# Tuning an antibody Fv against a bacterial carrier domain-containing protein

The target is a bacterial carrier domain-containing protein, or one domain of it: MNINEIFKEVFDVNAEKLDKNTKLTDIEAWDSMTHMILISKIEEVYEIELTGDEIAGMQDLETIKEILQNRKVHIA

The starting Fv: VH: EVQLQQSGAELVRPGALVKLSCKASGFTFTRYAMHWVKQRPEQGLEWIGRIDPKNGETIYDPKFQGKASITADTSSNTAYLQLSSLTSEDTAVYYCARSLGKRLPGMMQYWGQGTSVTVSS VL: DIQMTQSPASLSVSVGETVTITCRASENINKFLAWYQQKQGKSPQLLVYAASFLLDGVPSRFSGSGSGTQYSLKINSLQSEDFGNYYCQHGEYDDPTTFGGGTKLEIK

Predicted starting complex, target first:
């Protein structure tokens, strides 16, 4: 499962069609619960545990990719 | 493959103590809360409590305070439920369950096969 | 403690019918709600988490909905393998969890 499939499952959106500057909070399906599910899916798929600082910094798709790259995780 | 293998059936006398085990495999044991759930014959599900295996912290339903003790051994990837001062009301099937994830520790995704405990005189 | 009131206690229905099971929480549980199925002699199985998310492998005829204090599980086009017991469950992060009283779904 890749990040695009996670976004489709959690938010019902095609992540490839999001504007690079789209904030997660601007996604129609976003709320505090879907945010927690997104975090949980990322942790499960990539076998990592995100820190409070990393979670607080997750504002858009590009930031998520940066966090995963800093963890040396292949995001395909 | 995630698996939770529970210990075998117990036949015990009133007033005794029993310790049930739940051996986990196929996942990182310390990343998930482990729950215990009671089901008396022909009855619904009753949540007993859960443990965070990483730090040993527990949360219990108030009804089971003093009756149940939940522990975890990270060296053997095993969670335990100890039941004390057994009475006929403790006759039930006991399930262990693994949480869905760290962020949703209260929701139970994988379940063991259950352990039958029979308390008889 | 949060109380979960599940209804109905039992249903007798035919294959192909649509059923709805409801669960009311004594206070707002913010979608921290799960639905479980338990067939006779088997362990419970998670169907729906976070009120509306289907666990992978659960048939699409199952759906969950709701918010605040009121939640529902709907089964469209009931199949023979869907008979059994259903439980809702509140499961917030730091709180004790609570199950509803259950709904027995029987073939008519």
């Amino acid at each position: 499962m890749n990040i695009n499939e996670i976004f489709k499952e959690v938010f019902d959106v095609n992540a490839e069609k999001l504007d690079k500057n789209t904030k997660l909070t601007d996604i129609e399906a976003w709320d505090s619960m879907t945010h927690m599910i997104l975090i949980s899916k990322i942790e499960e798929v990539y076998e990592i545990e995100l820190t409070g600082d990393e979670i607080a910094g997750m504002q858009d798709l590009e930031t998520i990719k940066e966090i995963l790259q800093n963890r040396k995780v292949h995001i395909a | 493959e995630v698996q939770l293998q529970q210990s075998g059936a117990e036949l015990v006398r009133p007033g005794a103590l029993v310790k049930l085990s739940c051996k986990a495999s196929g996942f990182t044991f310390t990343r998930y809360a482990m729950h215990w759930v009671k089901q008396r014959p022909e009855q619904g599900l009753e949540w007993i409590g859960r443990i965070d295996p990483k730090n040993g912290e527990t949360i219990y339903d108030p009804k089971f305070q003093g009756k149940a003790s939940i522990t975890a051994d990270t060296s053997s990837n095993t969670a335990y439920l100890q039941l004390s001062s057994l009475t006929s009301e403790d006759t039930a099937v006991y399930y262990c369950a693994r949480s869905l994830g760290k962020r949703l520790p209260g929701m139970m995704q994988y379940w063991g096969q259950g352990t039958s405990v029979t308390v008889s005189s | 403690d949060i109380q979960m009131t599940q209804s109905p206690a039992s249903l007798s229905v035919s294959v192909g019918e649509t059923v709805t099971i409801t669960c009311r929480a004594s206070e707002n549980i913010n979608k921290f709600l799960a639905w479980y199925q338990q067939k006779q002699g088997k362990s419970p199985q998670l169907l729906v988490y976070a009120a509306s998310f289907l666990l992978d492998g659960v048939p699409s005829r199952f759906s969950g909905s709701g918010s605040g204090t009121q939640y529902s599980l709907k089964i469209n086009s009931l199949q023979s393998e869907d008979f059994g017991n259903y439980y809702c469950q509140h499961g917030e992060y730091d709180d004790p969890t609570t199950f509803g009283g259950g709904t027995k779904l029987e073939i008519k």

Numbering runs sequentially along each chain rather than following an antibody scheme. H: and L: mark the binder's heavy and light chains, and unprefixed residues are the target's.

The site is mostly helical. V10, M33, M36, I37, I39 and I55 provide hydrophobic surface, alongside polar T34, S40 and K41. Acidic residues include E9, D31, E43 and E44, and a loop contributes E47, I48, E49 and L50. Initially, the light chain covers M33 and I37, while the heavy chain reaches E43 and that loop.

All structures and binding effects here are computed, not measured.

## Step 1: H:103

In the variant with R to V at position H:103, the predicted interaction is greatly weakened. In the starting design, this CDR-H3 arginine lies against M36, I39 and S40, forms a salt bridge with E43 and hydrogen-bonds to the L50 backbone. Valine has neither the reach nor the charge for that, which probably explains why the variant has no reliable pose. The starting design remains the current lead.

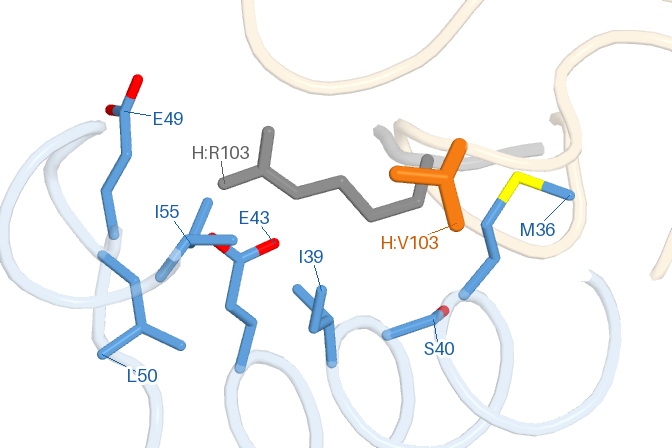
R to V at H:103 near I39, E43 and L50, with the old side chain gray, the new one orange and target residues blue. Only one of the repeated predictions is pictured each time, with dashes for its possible hydrogen bonds; a bond that most other predictions lack is treated as absent in the text.

## Step 2: H:101

The short version for G to S at position H:101: likely better binding. Glycine only grazes S40, whereas serine hydrogen-bonds to it, so a small polar side chain seems to suit this spot. Elsewhere, H:L104 gains contact with M33, and H:R31 loses its packing against I48. This becomes the current lead.

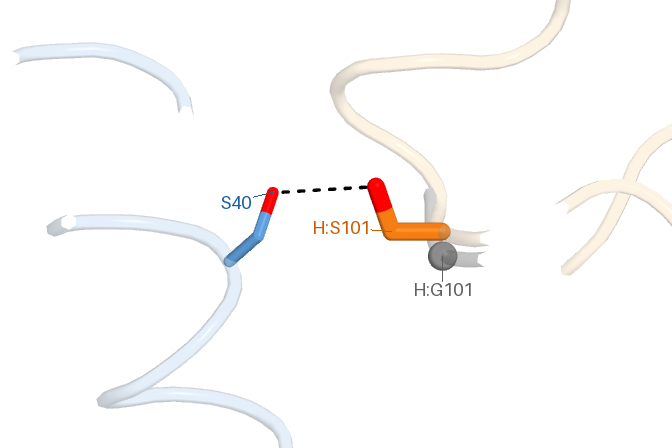
G to S at H:101, beside S40.

## Step 3: H:103

According to the prediction, R to V at position H:103, now alongside H:S101, makes the binder worse at holding the target. Valine touches M36 but gives up arginine's contacts with I39, E43 and L50. H:K102 takes over the L50 backbone bond while losing its packing on E49, apparently too little compensation. The arginine stays.

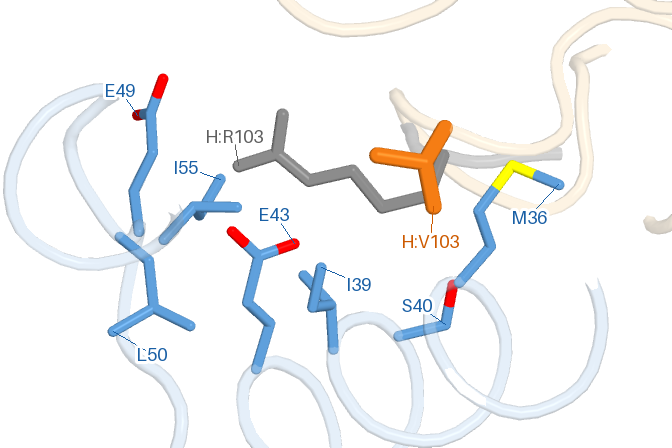
R to V at H:103, with M36, I39, E43 and L50.

## Step 4: H:102, H:103, L:30, L:49

Introducing K to D at H:102, R to T at H:103, N to Y at L:30 and Y to F at L:49 sharply lowers predicted affinity. No dependable pose emerges, so only the old contacts offer clues. The heavy-chain replacements remove the positive partners of E49 and E43 and add a potentially repulsive acid. Phenylalanine also lacks the hydroxyl that L:Y49 offers K41. Individual effects are unresolved, and none is kept.

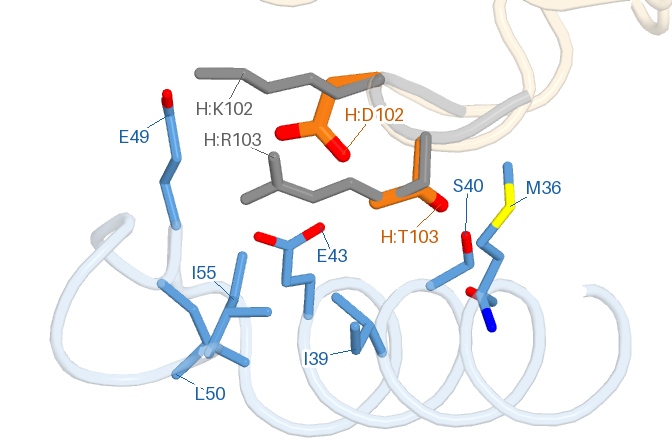
R to T at H:103 and K to D at H:102, laid onto the earlier pose near E43, E49 and L50.

## Step 5: H:101, H:103, H:104, L:32

With S to T at H:101, R to A at H:103, L to Y at H:104 and F to Y at L:32, the modelled interaction is much weaker. The Fv cannot be placed with confidence. Losing the arginine is a plausible cause, but the set also alters the partner of S40 and adds hydroxyls to side chains that rest on nonpolar M33. The current lead stands.

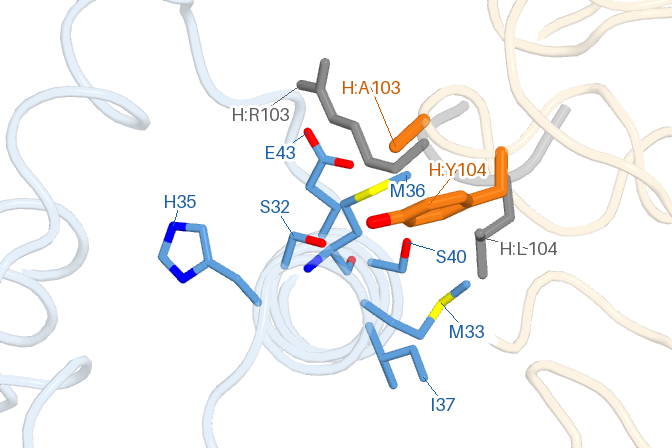
R to A at H:103 and L to Y at H:104, laid onto the earlier pose near M33, M36 and E43.

## Step 6: L:30

The short version for N to D at position L:30: likely no change. Both side chains merely brush M33, so the new charge seems to have little to act on. The replacement is not carried forward.

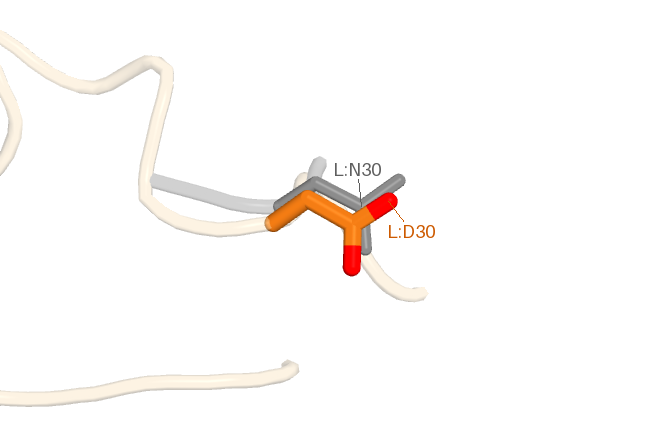
N to D at L:30, with no target residue close enough to draw.

## Step 7: H:107, H:109, L:55

According to the prediction, M to L at H:107, Q to A at H:109 and L to Q at L:55 together make the binder better at holding the target. None of these positions touches the target consistently, before or after, so their contacts don't explain the gain. H:R31 does recover its E47 backbone bond and I48 packing, perhaps through a shift in how the loops sit. All three join the current lead.

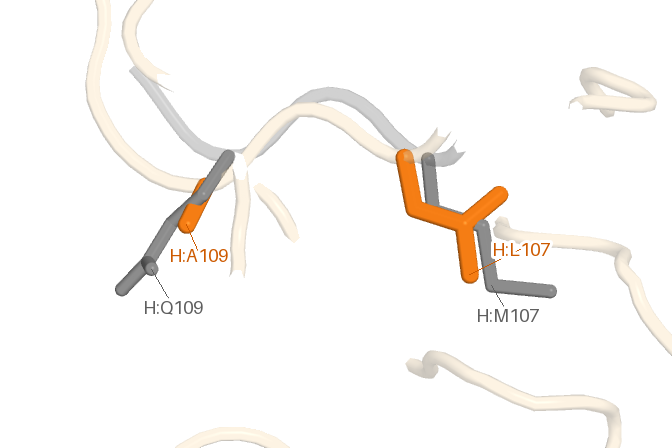
M to L at H:107 and Q to A at H:109, with no target residue in range.

## Step 8: L:31

Introducing K to F at position L:31 lowers predicted affinity. In the current lead, lysine only skims D31 and M33, while phenylalanine packs against M33, so contacts alone don't account for the drop. A positive charge near D31, its salt-bridge partner in the starting design, may help even when loosely paired. Lysine stays.

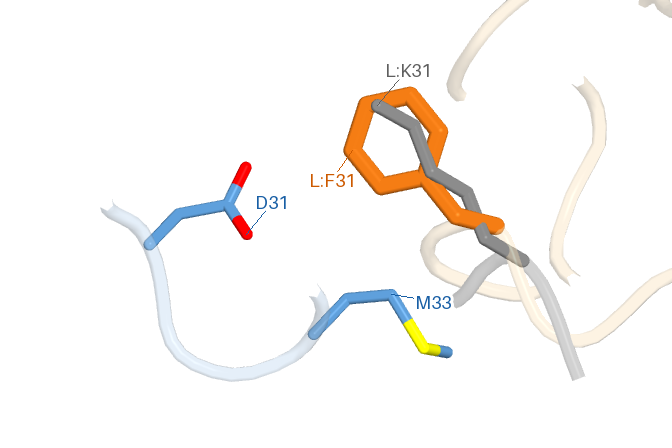
K to F at L:31, beside D31 and M33.

## Step 9: H:31, H:98, H:100, H:102

In the variant with R to F at H:31, R to S at H:98, L to M at H:100 and K to Y at H:102, the predicted interaction is severely weakened. There is no trustworthy pose to inspect. In the current lead, H:R31 holds E47 and I48 and H:K102 pairs with E49, while the other two make no steady contact. Stripping positive charge from a binder facing an acidic loop is a likely problem. The set is dropped.

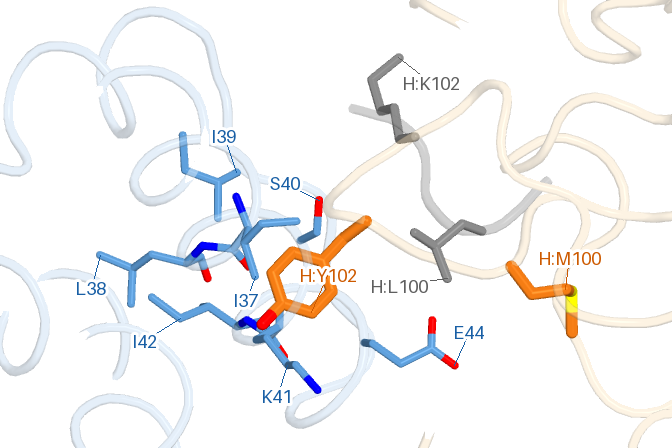
K to Y at H:102 and L to M at H:100, laid onto the earlier pose near S40, K41 and E44.

## Step 10: H:103, H:104, L:56

The short version for R to N at H:103, L to I at H:104 and D to Y at L:56: likely worse binding. Asparagine hydrogen-bonds to S40 and E43, and H:K102 picks up a salt bridge with E43, but arginine's I39 and L50 contacts disappear. Isoleucine keeps M36 and loses M33. Tyrosine removes a like charge near E9 without making steady contact.

H:R31 also releases E47 and I48, and L:Y49 loses its K41 bond. These scattered losses apparently outweigh the gains, and the current lead is unchanged.

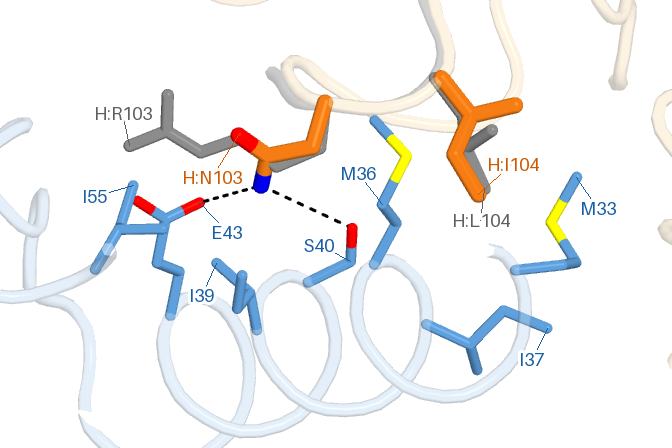
R to N at H:103 and L to I at H:104, with M33, M36, S40 and E43.

## Step 11: L:97

According to the prediction, T to A at position L:97 makes the binder no better or worse at holding the target. Neither residue steadily engages the target from this CDR-L3 position. The current lead keeps threonine.

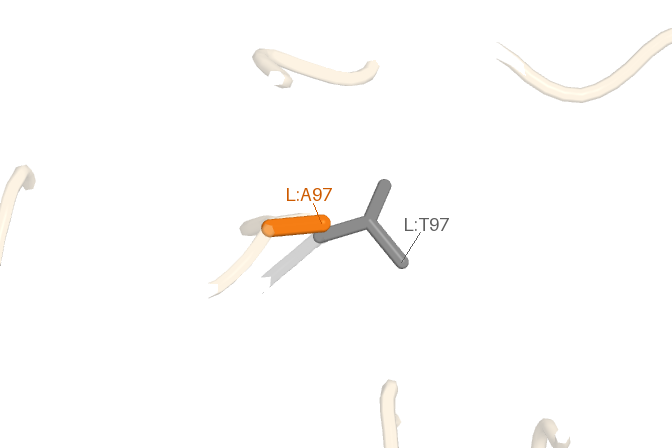
T to A at L:97, with no target residue nearby.

## Step 12: H:101, H:103, L:32

Introducing S to D at H:101, R to L at H:103 and F to W at L:32 greatly lowers expected affinity. No convincing pose results. Leucine cannot reproduce arginine's polar bonds, aspartate brings negative charge toward an acidic surface, and tryptophan may crowd M33 and M36, where phenylalanine fits. Any of these could contribute, and all are discarded.

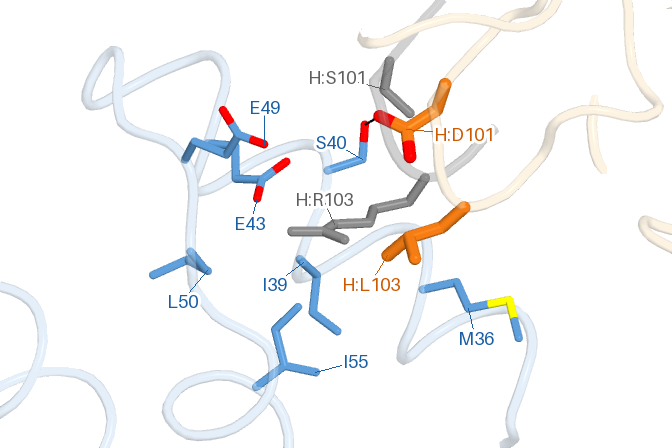
R to L at H:103 and S to D at H:101, with S40, E43 and L50.

## Step 13: H:54, L:30, L:93, L:97

With K to R at H:54, N to D at L:30, Y to I at L:93 and T to A at L:97, the predicted interaction is strengthened. Arginine forms a salt bridge with E49, which lysine hardly reaches. Isoleucine settles against M36, where tyrosine has no steady contact.

L:D30 still only brushes M33, and L:A97 stays uninvolved. Both are neutral alone in earlier steps, so H:R54 and L:I93 are the likelier contributors, though their shares cannot be separated. All four enter the current lead.

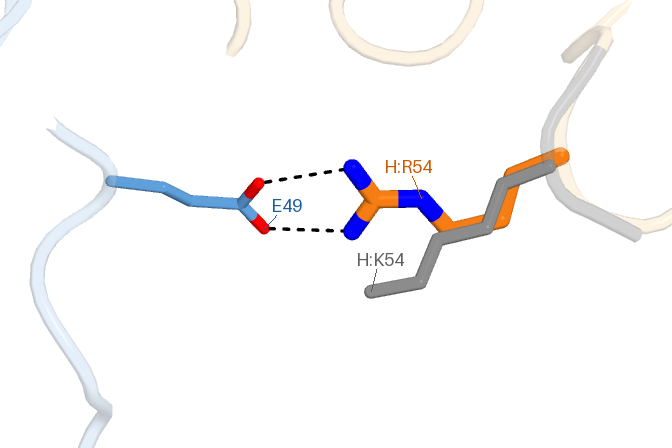
K to R at H:54, beside E49.

## Step 14: L:95

The short version for D to S at position L:95: likely no change. Neither side chain has a lasting target contact. The H:R31 bond to E47 and the H:S101 packing on S40 drop out, with no evident cost. The replacement is not kept.

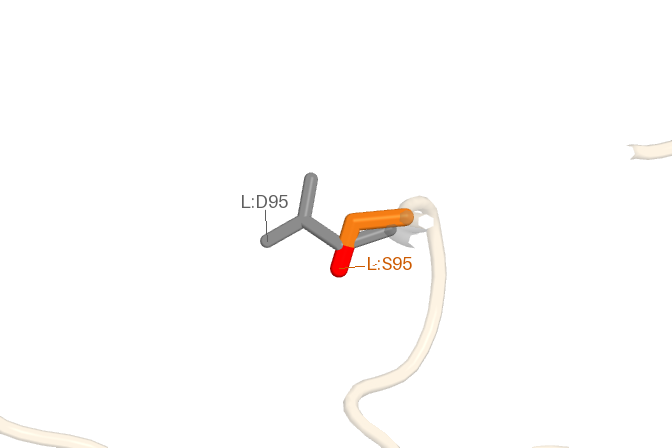
D to S at L:95, with no target residue within drawing range.

## Step 15: L:31, L:53, L:56

According to the prediction, K to R at L:31, F to Y at L:53 and D to W at L:56 leave the binder's hold about the same. Arginine preserves the salt bridge that lysine now makes with D31 and adds M33 packing. Tyrosine keeps V10 and I37, trading T34 for a hydrogen bond to the V10 backbone. Tryptophan removes the charge near E9 but finds no partner.

Meanwhile, H:L104 slips off M33 and L:Y49 off I37, so gains and losses may cancel. The current lead stays.

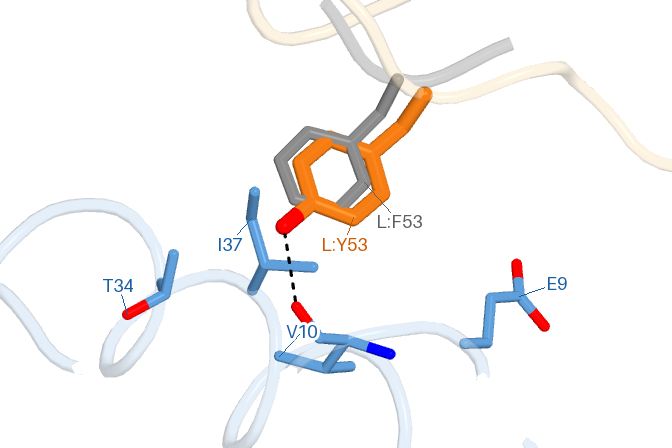
F to Y at L:53, with E9, V10, T34 and I37.

## Step 16: H:103

Introducing R to W at position H:103 lowers predicted affinity. Tryptophan spreads across M36, I39, S40, E43 and I55 and hydrogen-bonds to E43, but the salt bridge and L50 backbone bond are gone. H:R31 also loses its E47 bond, and H:S101 and H:K102 their packing. Broader coverage seems a poor substitute for arginine's charge and geometry, and arginine is retained.

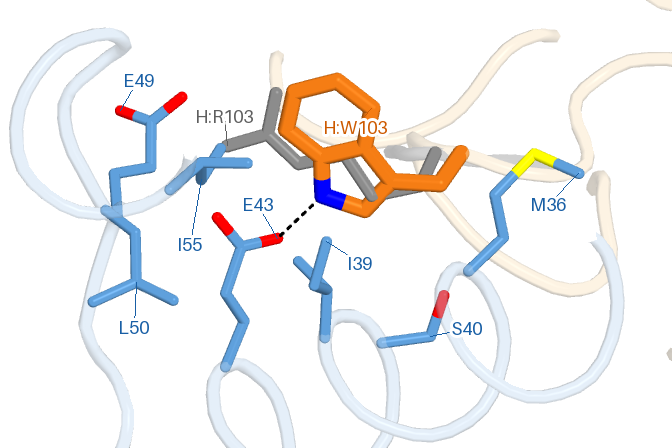
R to W at H:103, among M36, I39, S40, E43 and I55.

## Step 17: H:31, H:102, L:49, L:56

In the variant with R to T at H:31, K to V at H:102, Y to D at L:49 and D to L at L:56, the computed interaction is far weaker. Its pose is too uncertain to read. The set removes basic residues that engage E47 to E49, the tyrosine that meets I37 and K41, and the acid near E9. The first three look the likeliest costs, though none is isolated. The current lead is kept.

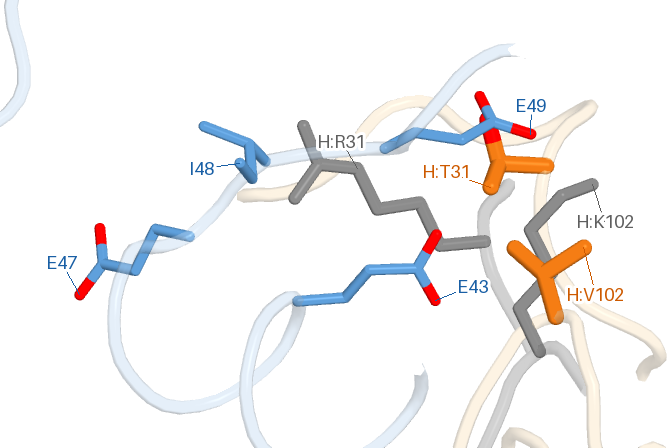
R to T at H:31 and K to V at H:102, with E43, E47, I48 and E49.

## What this target wants

The best design overall is the one from step 13: VH: EVQLQQSGAELVRPGALVKLSCKASGFTFTRYAMHWVKQRPEQGLEWIGRIDPRNGETIYDPKFQGKASITADTSSNTAYLQLSSLTSEDTAVYYCARSLSKRLPGLMAYWGQGTSVTVSS VL: DIQMTQSPASLSVSVGETVTITCRASENIDKFLAWYQQKQGKSPQLLVYAASFLQDGVPSRFSGSGSGTQYSLKINSLQSEDFGNYYCQHGEIDDPATFGGGTKLEIK

It carries H:R54, H:S101, H:L107, H:A109, L:D30, L:Q55, L:I93 and L:A97. Its predicted binding is far better than the starting design's, with moderate confidence in the modelled interface.

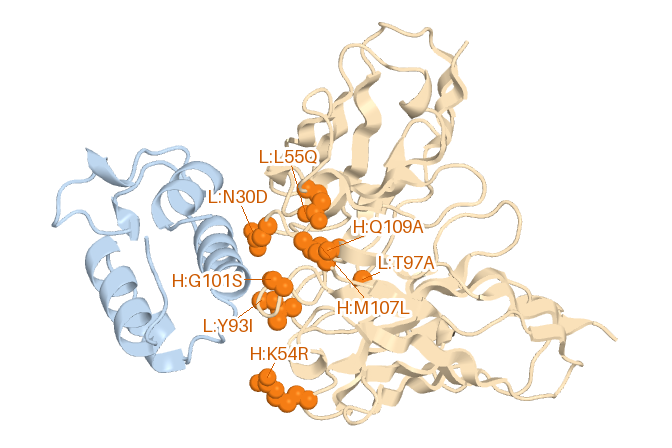
The final complex, with the target pale blue, the binder pale orange and side chains that differ from the start as orange spheres.

The predictions favor basic heavy-chain residues facing the acidic stretch from E43 to E49. The clearest case is H:R103, which links E43, I39 and the L50 backbone. Valine and tryptophan each do worse there, as does every combination that replaces it. H:K102 and H:R54 pair with E49, and H:R31 meets the E47 backbone and I48, although support for these comes from grouped replacements. At H:101, serine is favored over glycine as a partner for S40.

For the hydrophobic surface, the predictions favor aliphatic and aromatic side chains: H:L104, L:F32 and L:I93 around M33 and M36, and L:Y49, L:A50 and L:F53 around I37. Near D31, lysine at L:31 does better than phenylalanine, and arginine appears tolerated. The single replacements at L:30, L:95 and L:97 make little difference, and no set that removes the acid at L:56 comes out ahead.

On this evidence, avoid removing positive charge opposite the acidic stretch, adding acids to the tip of CDR-H3, or trading a well-placed charge for more hydrophobic contact.